The target is an ABC transporter related protein.

Target sequence: MDGLLLERLLPALPERVGVAAGQQAALVVGTTAQARQCADVIAGLDDPPPGAVVKSSGTVRLVPAEGGLLPHLTVLGNVVHGHTVTHRVTRQAAEEQCRITSTNCGLDDVLDRYPHEITPGRRRLTGLARALRAQPSVIVLEDAAGLPTWGSLLRPDHMTELWSIAVLLITTDPARAAGFAPRFDARSET

Starting minibinder: MKKYIFEYSAEQIRIAAEKSGRSLPEILETIAQALRYDNGFLGNFRVEALPDGKIRLIFEEKE

Here is the predicted structure of the unmutated complex.
């Protein structure tokens, strides 16, 4: 099965949580610290808690809340940077693929702009485009208050790479998970 | 032990720092964190200034 499997990741979650390739699911957690830890664990940047299992059909990429962009590179430079050691092709061929991905993400008019010259929503989309070029099986989307919602930014009908990718939004605000399914609520009752 | 080396224009890094109102160490840490997310690096990085106006960020990782 292609996708993401989580076992016993958080006490308030069902014992097993699955996100299939092509799904855009959401996980709602209680605090920003919990959200960051979950994102890091799922992306393999931190160890799971004892008894927890994180399993993915391939590599996992984390898109940080504000995009995680290389601030000294253009939009295109950032997307090309995602198309790195996983693809043994010329730089010119890599740029052609990155322009296609960027266009599908609605970035074609800002390719030569730097992160500080574009909106927060465009920075989030650039981070997504960079992750897509790594051809992961799973993308974890971080969220933060005050940013455009991922539900408003994602265009799965145009972002064709998403059709084979399991997407998990991690947020502390259930309203910001609108448009995602399935939705998992792991908030503590306090 | 393996080295991963990323070379960038020092001028573009300086401009990014100025435009974002951040110090040079802050912008370098931002760059390093982006590289960690892309590559799964867990360790610290170091910086080398080159005579041709470039800066290297260097990660040393096991395997």
């Amino acid at each position: 099965m292609d996708g993401l499997l989580l076992e016993r990741l958080l006490p308030a979650l069902p014992e097993r949580v699955g996100v299939a390739a092509g799904q855009q699911a959401a996980l709602v957690v209680g605090t920003t610290a919990q959200a960051r830890q979950c994102a890091d664990v799922i992306a393999g940047l931190d160890d799971p808690p004892p008894g927890a299992v994180v399993k993915s059909s391939g590599t996992v990429r984390l898109v940080p809340a504000e995009g995680g962009l290389l601030p000294h590179l253009t939009v295109l430079g950032n997307v090309v940077h995602g198309h790195t050691v996983t693809h043994r092709v010329t730089r010119q061929a890599a740029e052609e693929q990155c322009r296609i991905t960027s266009t599908n993400c609605g970035l074609d008019d800002v390719l030569d702009r730097y992160p500080h010259e574009i909106t927060p929503g465009r920075r989030r989309l650039t981070g997504l485009a960079r992750a897509l070029r790594a051809q992961p099986s799973v993308i974890v989307l971080e969220d933060a208050a005050g940013l455009p919602t991922w539900g408003s930014l994602l265009r799965p009908d145009h972002m064709t790479e998403l059709w084979s990718i399991a997407v998990l939004l991690i947020t502390t605000d259930p309203a910001r998970a609108a448009g995602f399914a399935p939705r998992f609520d792991a908030r503590s009752e306090t | 032990m393996k080295k991963y080396i990323f070379e960038y224009s020092a001028e573009q890094i300086r401009i990014a720092a100025e435009k974002s109102g951040r110090s040079l160490p802050e912008i370098l840490e931002t760059i390093a964190q982006a590289l960690r997310y892309d590559n799964g690096f867990l360790g610290n990085f170091r910086v080398e200034a080159l005579p041709d106006g470039k800066i290297r960020l260097i990660f040393e990782e096991k395997e």

Every structure here is a prediction, and each verdict on binding is computed from those models rather than measured.

What does Y8K+L35F+Y37I do to the starting binder? Computed binding goes down sharply. Originally, the binder's Tyr8 lies against the target's His72 and hydrogen-bonds to His81, while Leu35 meets target Leu70 and Tyr37 covers target Leu45, Leu62 and Pro64. The variant cannot be placed reliably, so its contacts offer no explanation. Losing both tyrosine rings is a plausible cause, but no mutation is tested alone.

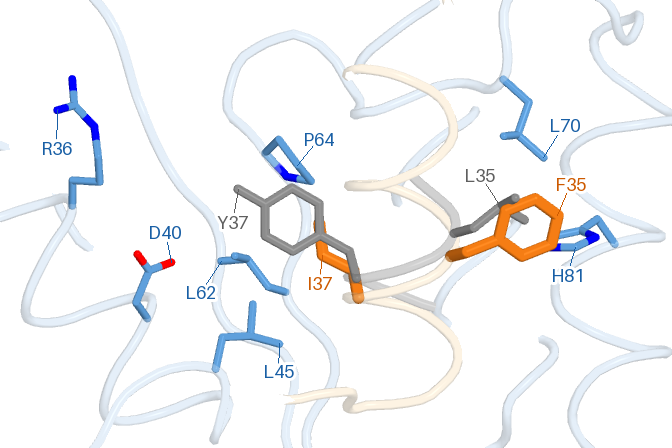
Y37I and L35F near target Leu45, Leu62, Pro64, Leu70 and His81, with old side chains gray, new ones orange and target residues blue. The close-ups each come from a single predicted structure, whose polar contacts are dashed; some don't hold up in repeat predictions, and the text doesn't count them.

How does the starting binder fare with Y8F+D38I? The modelled interface deteriorates greatly. On the binder's first strand, Phe8 still meets target His72 but lacks the hydroxyl that bonded to His81. On its second helix, Asp38 had a salt bridge to target Arg130 and a backbone hydrogen bond to Arg61; Ile38 instead rests against His81, Val85 and Arg130. The missing hydroxyl, the branched isoleucine or both may be responsible.

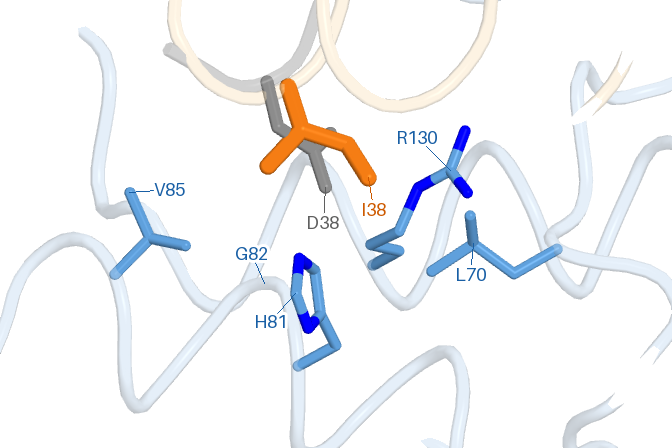
D38I beside target His81, Val85 and Arg130.

What happens when the starting binder takes S20E+N39H? Predicted affinity rises, and this variant becomes the running best. Neither the binder's Ser20 nor its Asn39 had a lasting contact with the target. Now Glu20, on the first helix, grazes target Pro71, Pro115 and His116, and His39, on the second, lies against target Val85. The larger side chains probably extend the interface, though their shares cannot be separated.

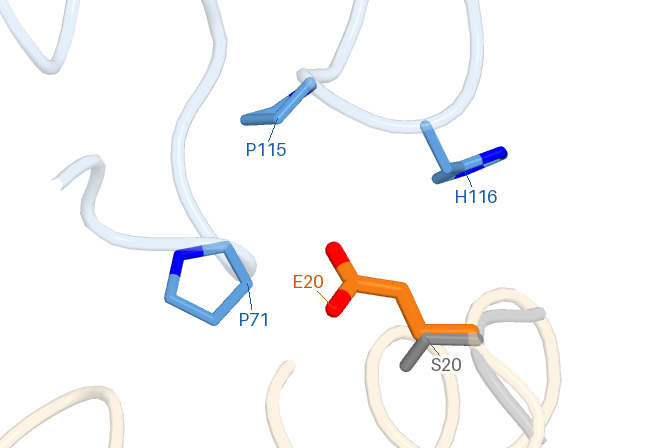
S20E near target Pro71, Pro115 and His116.

What follows from adding Q12N+A16M+K19F to the running best? The predicted effect is strongly negative. Along the binder's first helix, Gln12 had hydrogen-bonded to target Tyr114, Ala16 had nestled against Pro71 and His72, and Lys19 had leaned on His116. No dependable pose emerges for the variant. Methionine may crowd a space suited to alanine, or the shorter asparagine may fall short of its partner, but these are guesses.

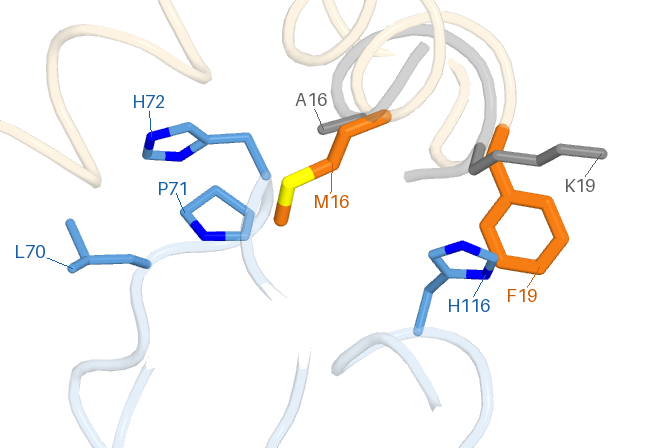
A16M and K19F laid onto the earlier pose, with target Leu70, Pro71, His72 and His116.

How does the running best respond to I31V+L42A? Computed binding goes down. The binder's Ile31, on the second helix, spans target Leu70, Pro71 and His72, whereas Val31 reaches only the last two. In the following loop, Ala42 only brushes target Leu45, which Leu42 had met firmly. Hydrogen bonds from binder Gln12 to target Tyr114 and from binder Ala34 to target Arg130 also disappear, although binder Phe6 and Asp38 gain packing. The cost may come from trimming both side chains in this setting, rather than from either alone.

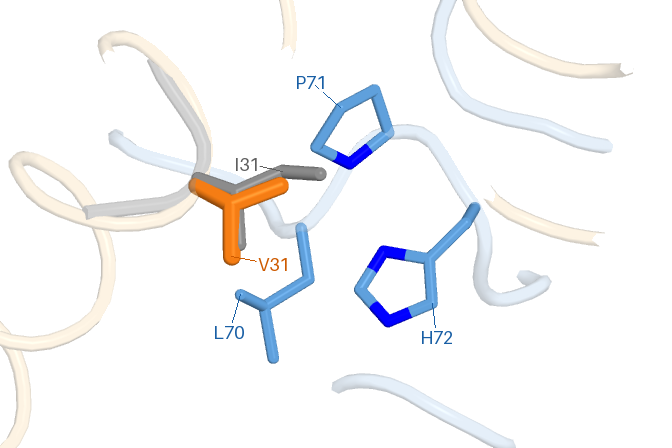
I31V against target Leu70, Pro71 and His72.

What does D38A do by itself? The modelled interface improves, and the mutation is carried forward. The binder's Ala38 keeps the backbone hydrogen bond to target Arg61 and rests against Arg130, giving up aspartate's salt bridge to Arg130 and hydrogen bond to His81. Binder Phe6 and Tyr8 gain packing with target His81, and binder Ala34 with Leu69, while the hydrogen bonds from Gln12 and Ala34 lapse.

A small side chain probably lets the surfaces settle together without the cost of stripping water from a charge. The salt bridge is dispensable here, so its loss is an unlikely explanation for the D38I round.

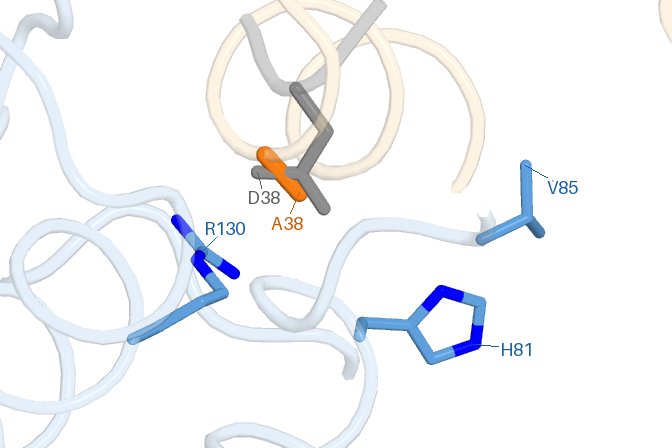
D38A beside target His81, Val85 and Arg130.

Where does L35P+Y37H+L42A take the running best? Predicted affinity falls steeply. The binder's Pro35 loses leucine's contact with target Leu70. Binder His37 retains target Leu62 and Pro64 but misses Leu45 and Gly68, which tyrosine reached; Ala42 still meets Leu45. Binder His39 picks up target Gly82, but Thr30 and Ile31 lose Pro71, and Ala34 loses Leu69. Proline lacks the backbone hydrogen a helix needs, so distortion of the second helix could explain these wider losses.

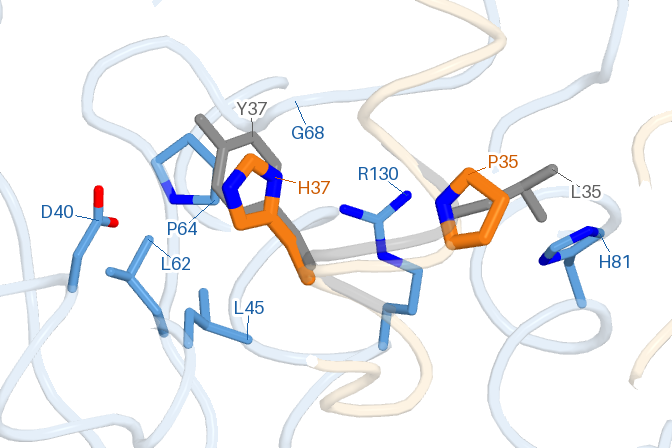
Y37H and L35P near target Leu45, Leu62, Pro64, Gly68 and His81.

And what of L35N+Y37V+L42V, at the same positions? Computed binding goes down by a wide margin. The binder's Asn35 trades packing with target Leu70 for a hydrogen bond to His81, while binder Tyr8 loses its hold on His81 and Ile13 loses His72. Binder His39 gains contact with His81, but Val37 keeps only target Pro64, and Val42 merely skims Gly44 and Leu45. Every round that replaces Leu35 and Tyr37 does badly, suggesting that their hydrophobic fit matters, although they always change together.

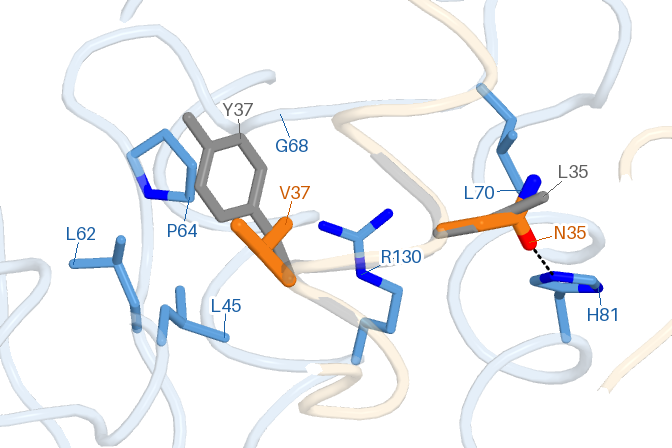
Y37V and L35N near target Leu45, Leu62, Pro64, Leu70 and His81.

What is the effect of E20N+G40K on the running best? The predicted effect is heavily negative. Beforehand, the binder's Glu20 rests against target Pro71, and its loop residue Gly40 lies just within reach of target Leu45 and Arg61. The variant has no trustworthy pose, leaving the cause open. Glycine allows backbone turns that lysine disfavors, and a new positive charge near Arg61 could also be costly.

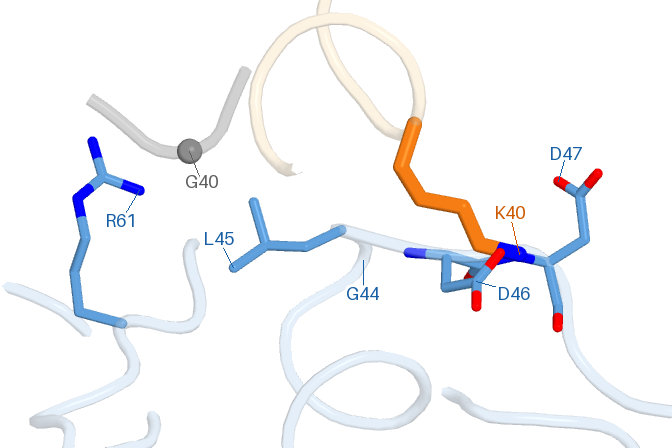
G40K laid onto the earlier pose, near target Leu45, Asp46, Asp47 and Arg61.

How does E20D+R36V compare with the running best? The modelled interface deteriorates severely. The mutations shorten the binder's Glu20, next to target Pro71, and remove Arg36, which hydrogen-bonds to the backbone of target Leu45. The model cannot settle on a bound arrangement, so there are no new contacts to read. This round and the previous one both shorten position 20, hinting that reach matters there, but valine's poor fit in helices is another candidate.

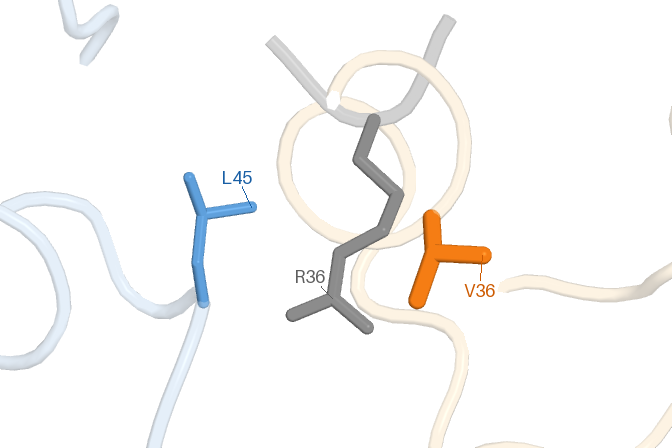
R36V laid onto the earlier pose, beside target Leu45.

What comes of Q12R+R36Q+L42A? Predicted affinity rises, and all three mutations join the running best. The binder's Gln12 had been only grazing target His72; Arg12 both hydrogen-bonds to target Tyr114 and lies against it, as suits a long side chain with a flat, charged tip. Binder Gln36 gives up the bond to the backbone of target Leu45, Ala42 maintains contact with Leu45, and Tyr8 loses some packing with target His81. Arg12 is the likeliest source of the gain, though it is not isolated. Neither Arg36 nor Leu42 appears essential.

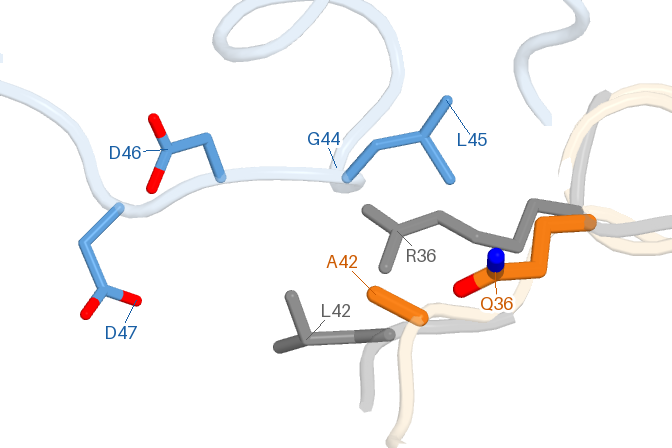
L42A and R36Q near target Gly44, Leu45, Asp46 and Asp47.

What does I31V+F45Y+L57F do to this running best? Computed binding holds about level, and the mutations are not kept. This time the binder's Val31 preserves isoleucine's contacts with target Leu70, Pro71 and His72, and binder Tyr37 adds Gly68. Binder positions 45 and 57, on the second and third strands, stay clear of the target before and after. Valine can apparently serve at position 31, depending on the surrounding design.

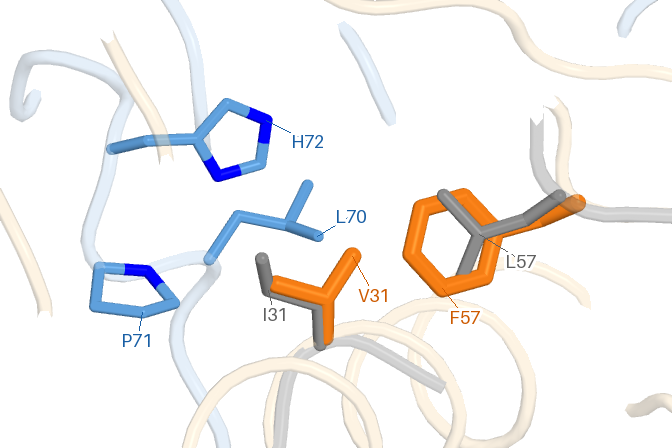
I31V and L57F, with target Leu70, Pro71 and His72.

How does the running best take F41L? The modelled interface is essentially unchanged, so Phe41 stays. At this binder loop position, phenylalanine and leucine both make only glancing contact with target Leu45. The aromatic ring seems to offer nothing that leucine cannot.

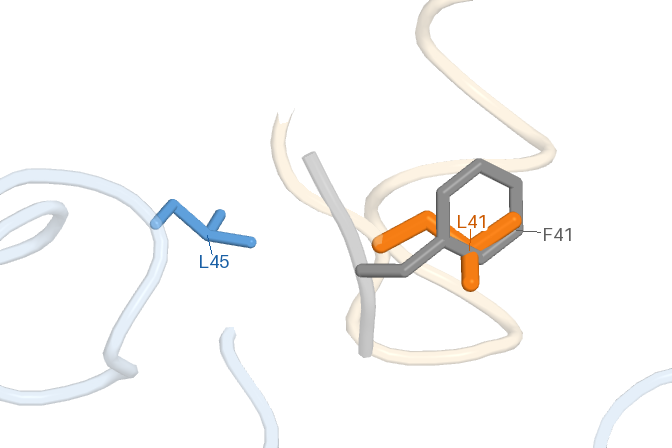
F41L beside target Leu45.

What difference does I27N+Q36R make? Predicted affinity stays about the same, and the running best stands. On the binder's second helix, Asn27 has a lighter contact with target Pro71 than Ile27 had. Arg36, like Gln36, only brushes target Leu45, and binder Tyr37 gains Gly68. Position 27 seems to tolerate a polar side chain, perhaps because its neighbors also cover Pro71.

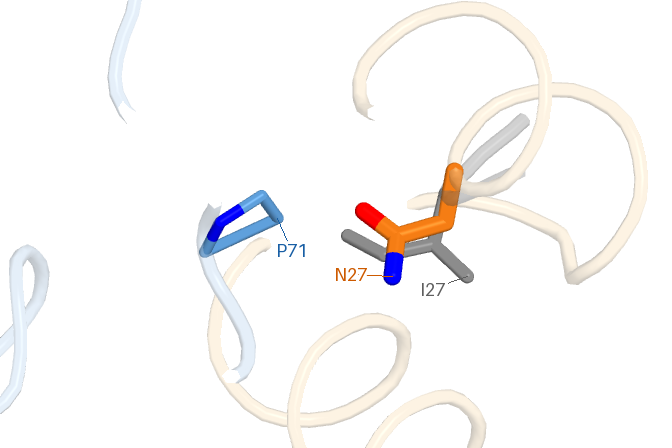
I27N beside target Pro71.

What does M1S+Q36R bring? The predicted effect is neutral, and neither mutation is retained. The binder's first residue is away from the interface as either methionine or serine. Binder Arg36 recovers its hydrogen bond to the backbone of target Leu45, and Tyr37 again reaches target Gly68. That bond apparently adds little, perhaps because water competes for it.

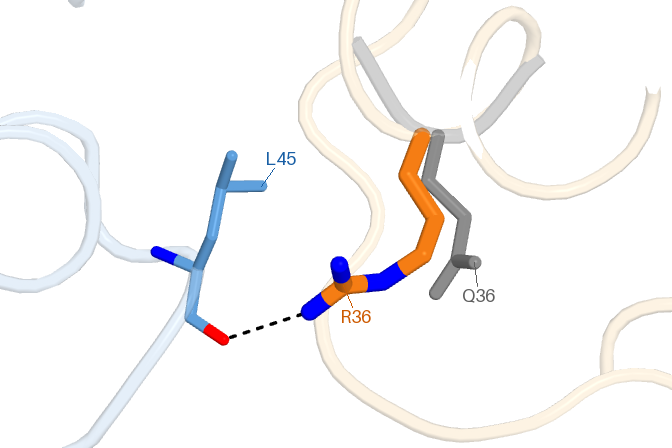
Q36R beside target Leu45.

The best design overall carries S20E+N39H, D38A and Q12R+R36Q+L42A. Its interface is modelled with confidence, and its predicted binding is far better than the starting binder's.

Final sequence: MKKYIFEYSAERIRIAAEKEGRSLPEILETIAQALQYAHGFAGNFRVEALPDGKIRLIFEEKE

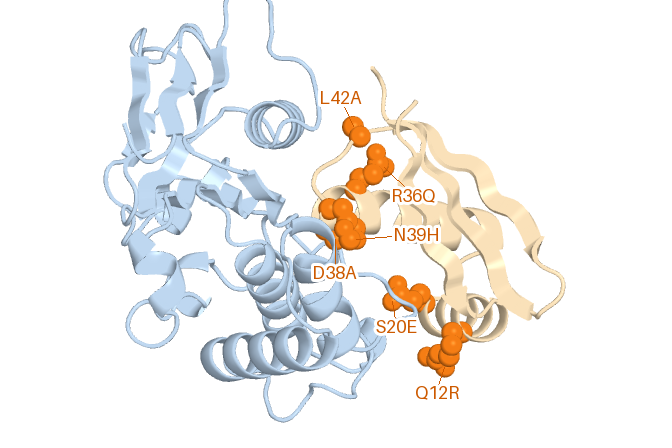
The whole final complex, with the target pale blue, the binder pale orange and side chains that differ from the start as orange spheres.

For this target, the predictions favor close, mostly hydrophobic coverage of its Leu70, Pro71 and His72 loop by binder Ile13, Ala16, Thr30, Ile31, Ala34 and Leu35. They favor a large aromatic at binder position 37, spanning target Leu45, Leu62 and Pro64, and a tyrosine at position 8 that meets target His72 and hydrogen-bonds to His81.

Around that core, the preferred binder residues are a small, uncharged alanine at 38 beside target Arg130, histidine at 39 contacting Arg61, His81 and Val85, and arginine at 12 reaching Tyr114. Glu20 and Gly40 seem worth keeping, while position 41 accepts leucine and position 36 takes glutamine or arginine. Only the preference at 38 rests on an isolated improvement.

The predictions argue against replacing binder Leu35 and Tyr37 together, removing Tyr8's hydroxyl, adding bulk at 16 or 38, shortening Glu20, or putting proline in the second helix, though each of these warnings comes from combined mutations.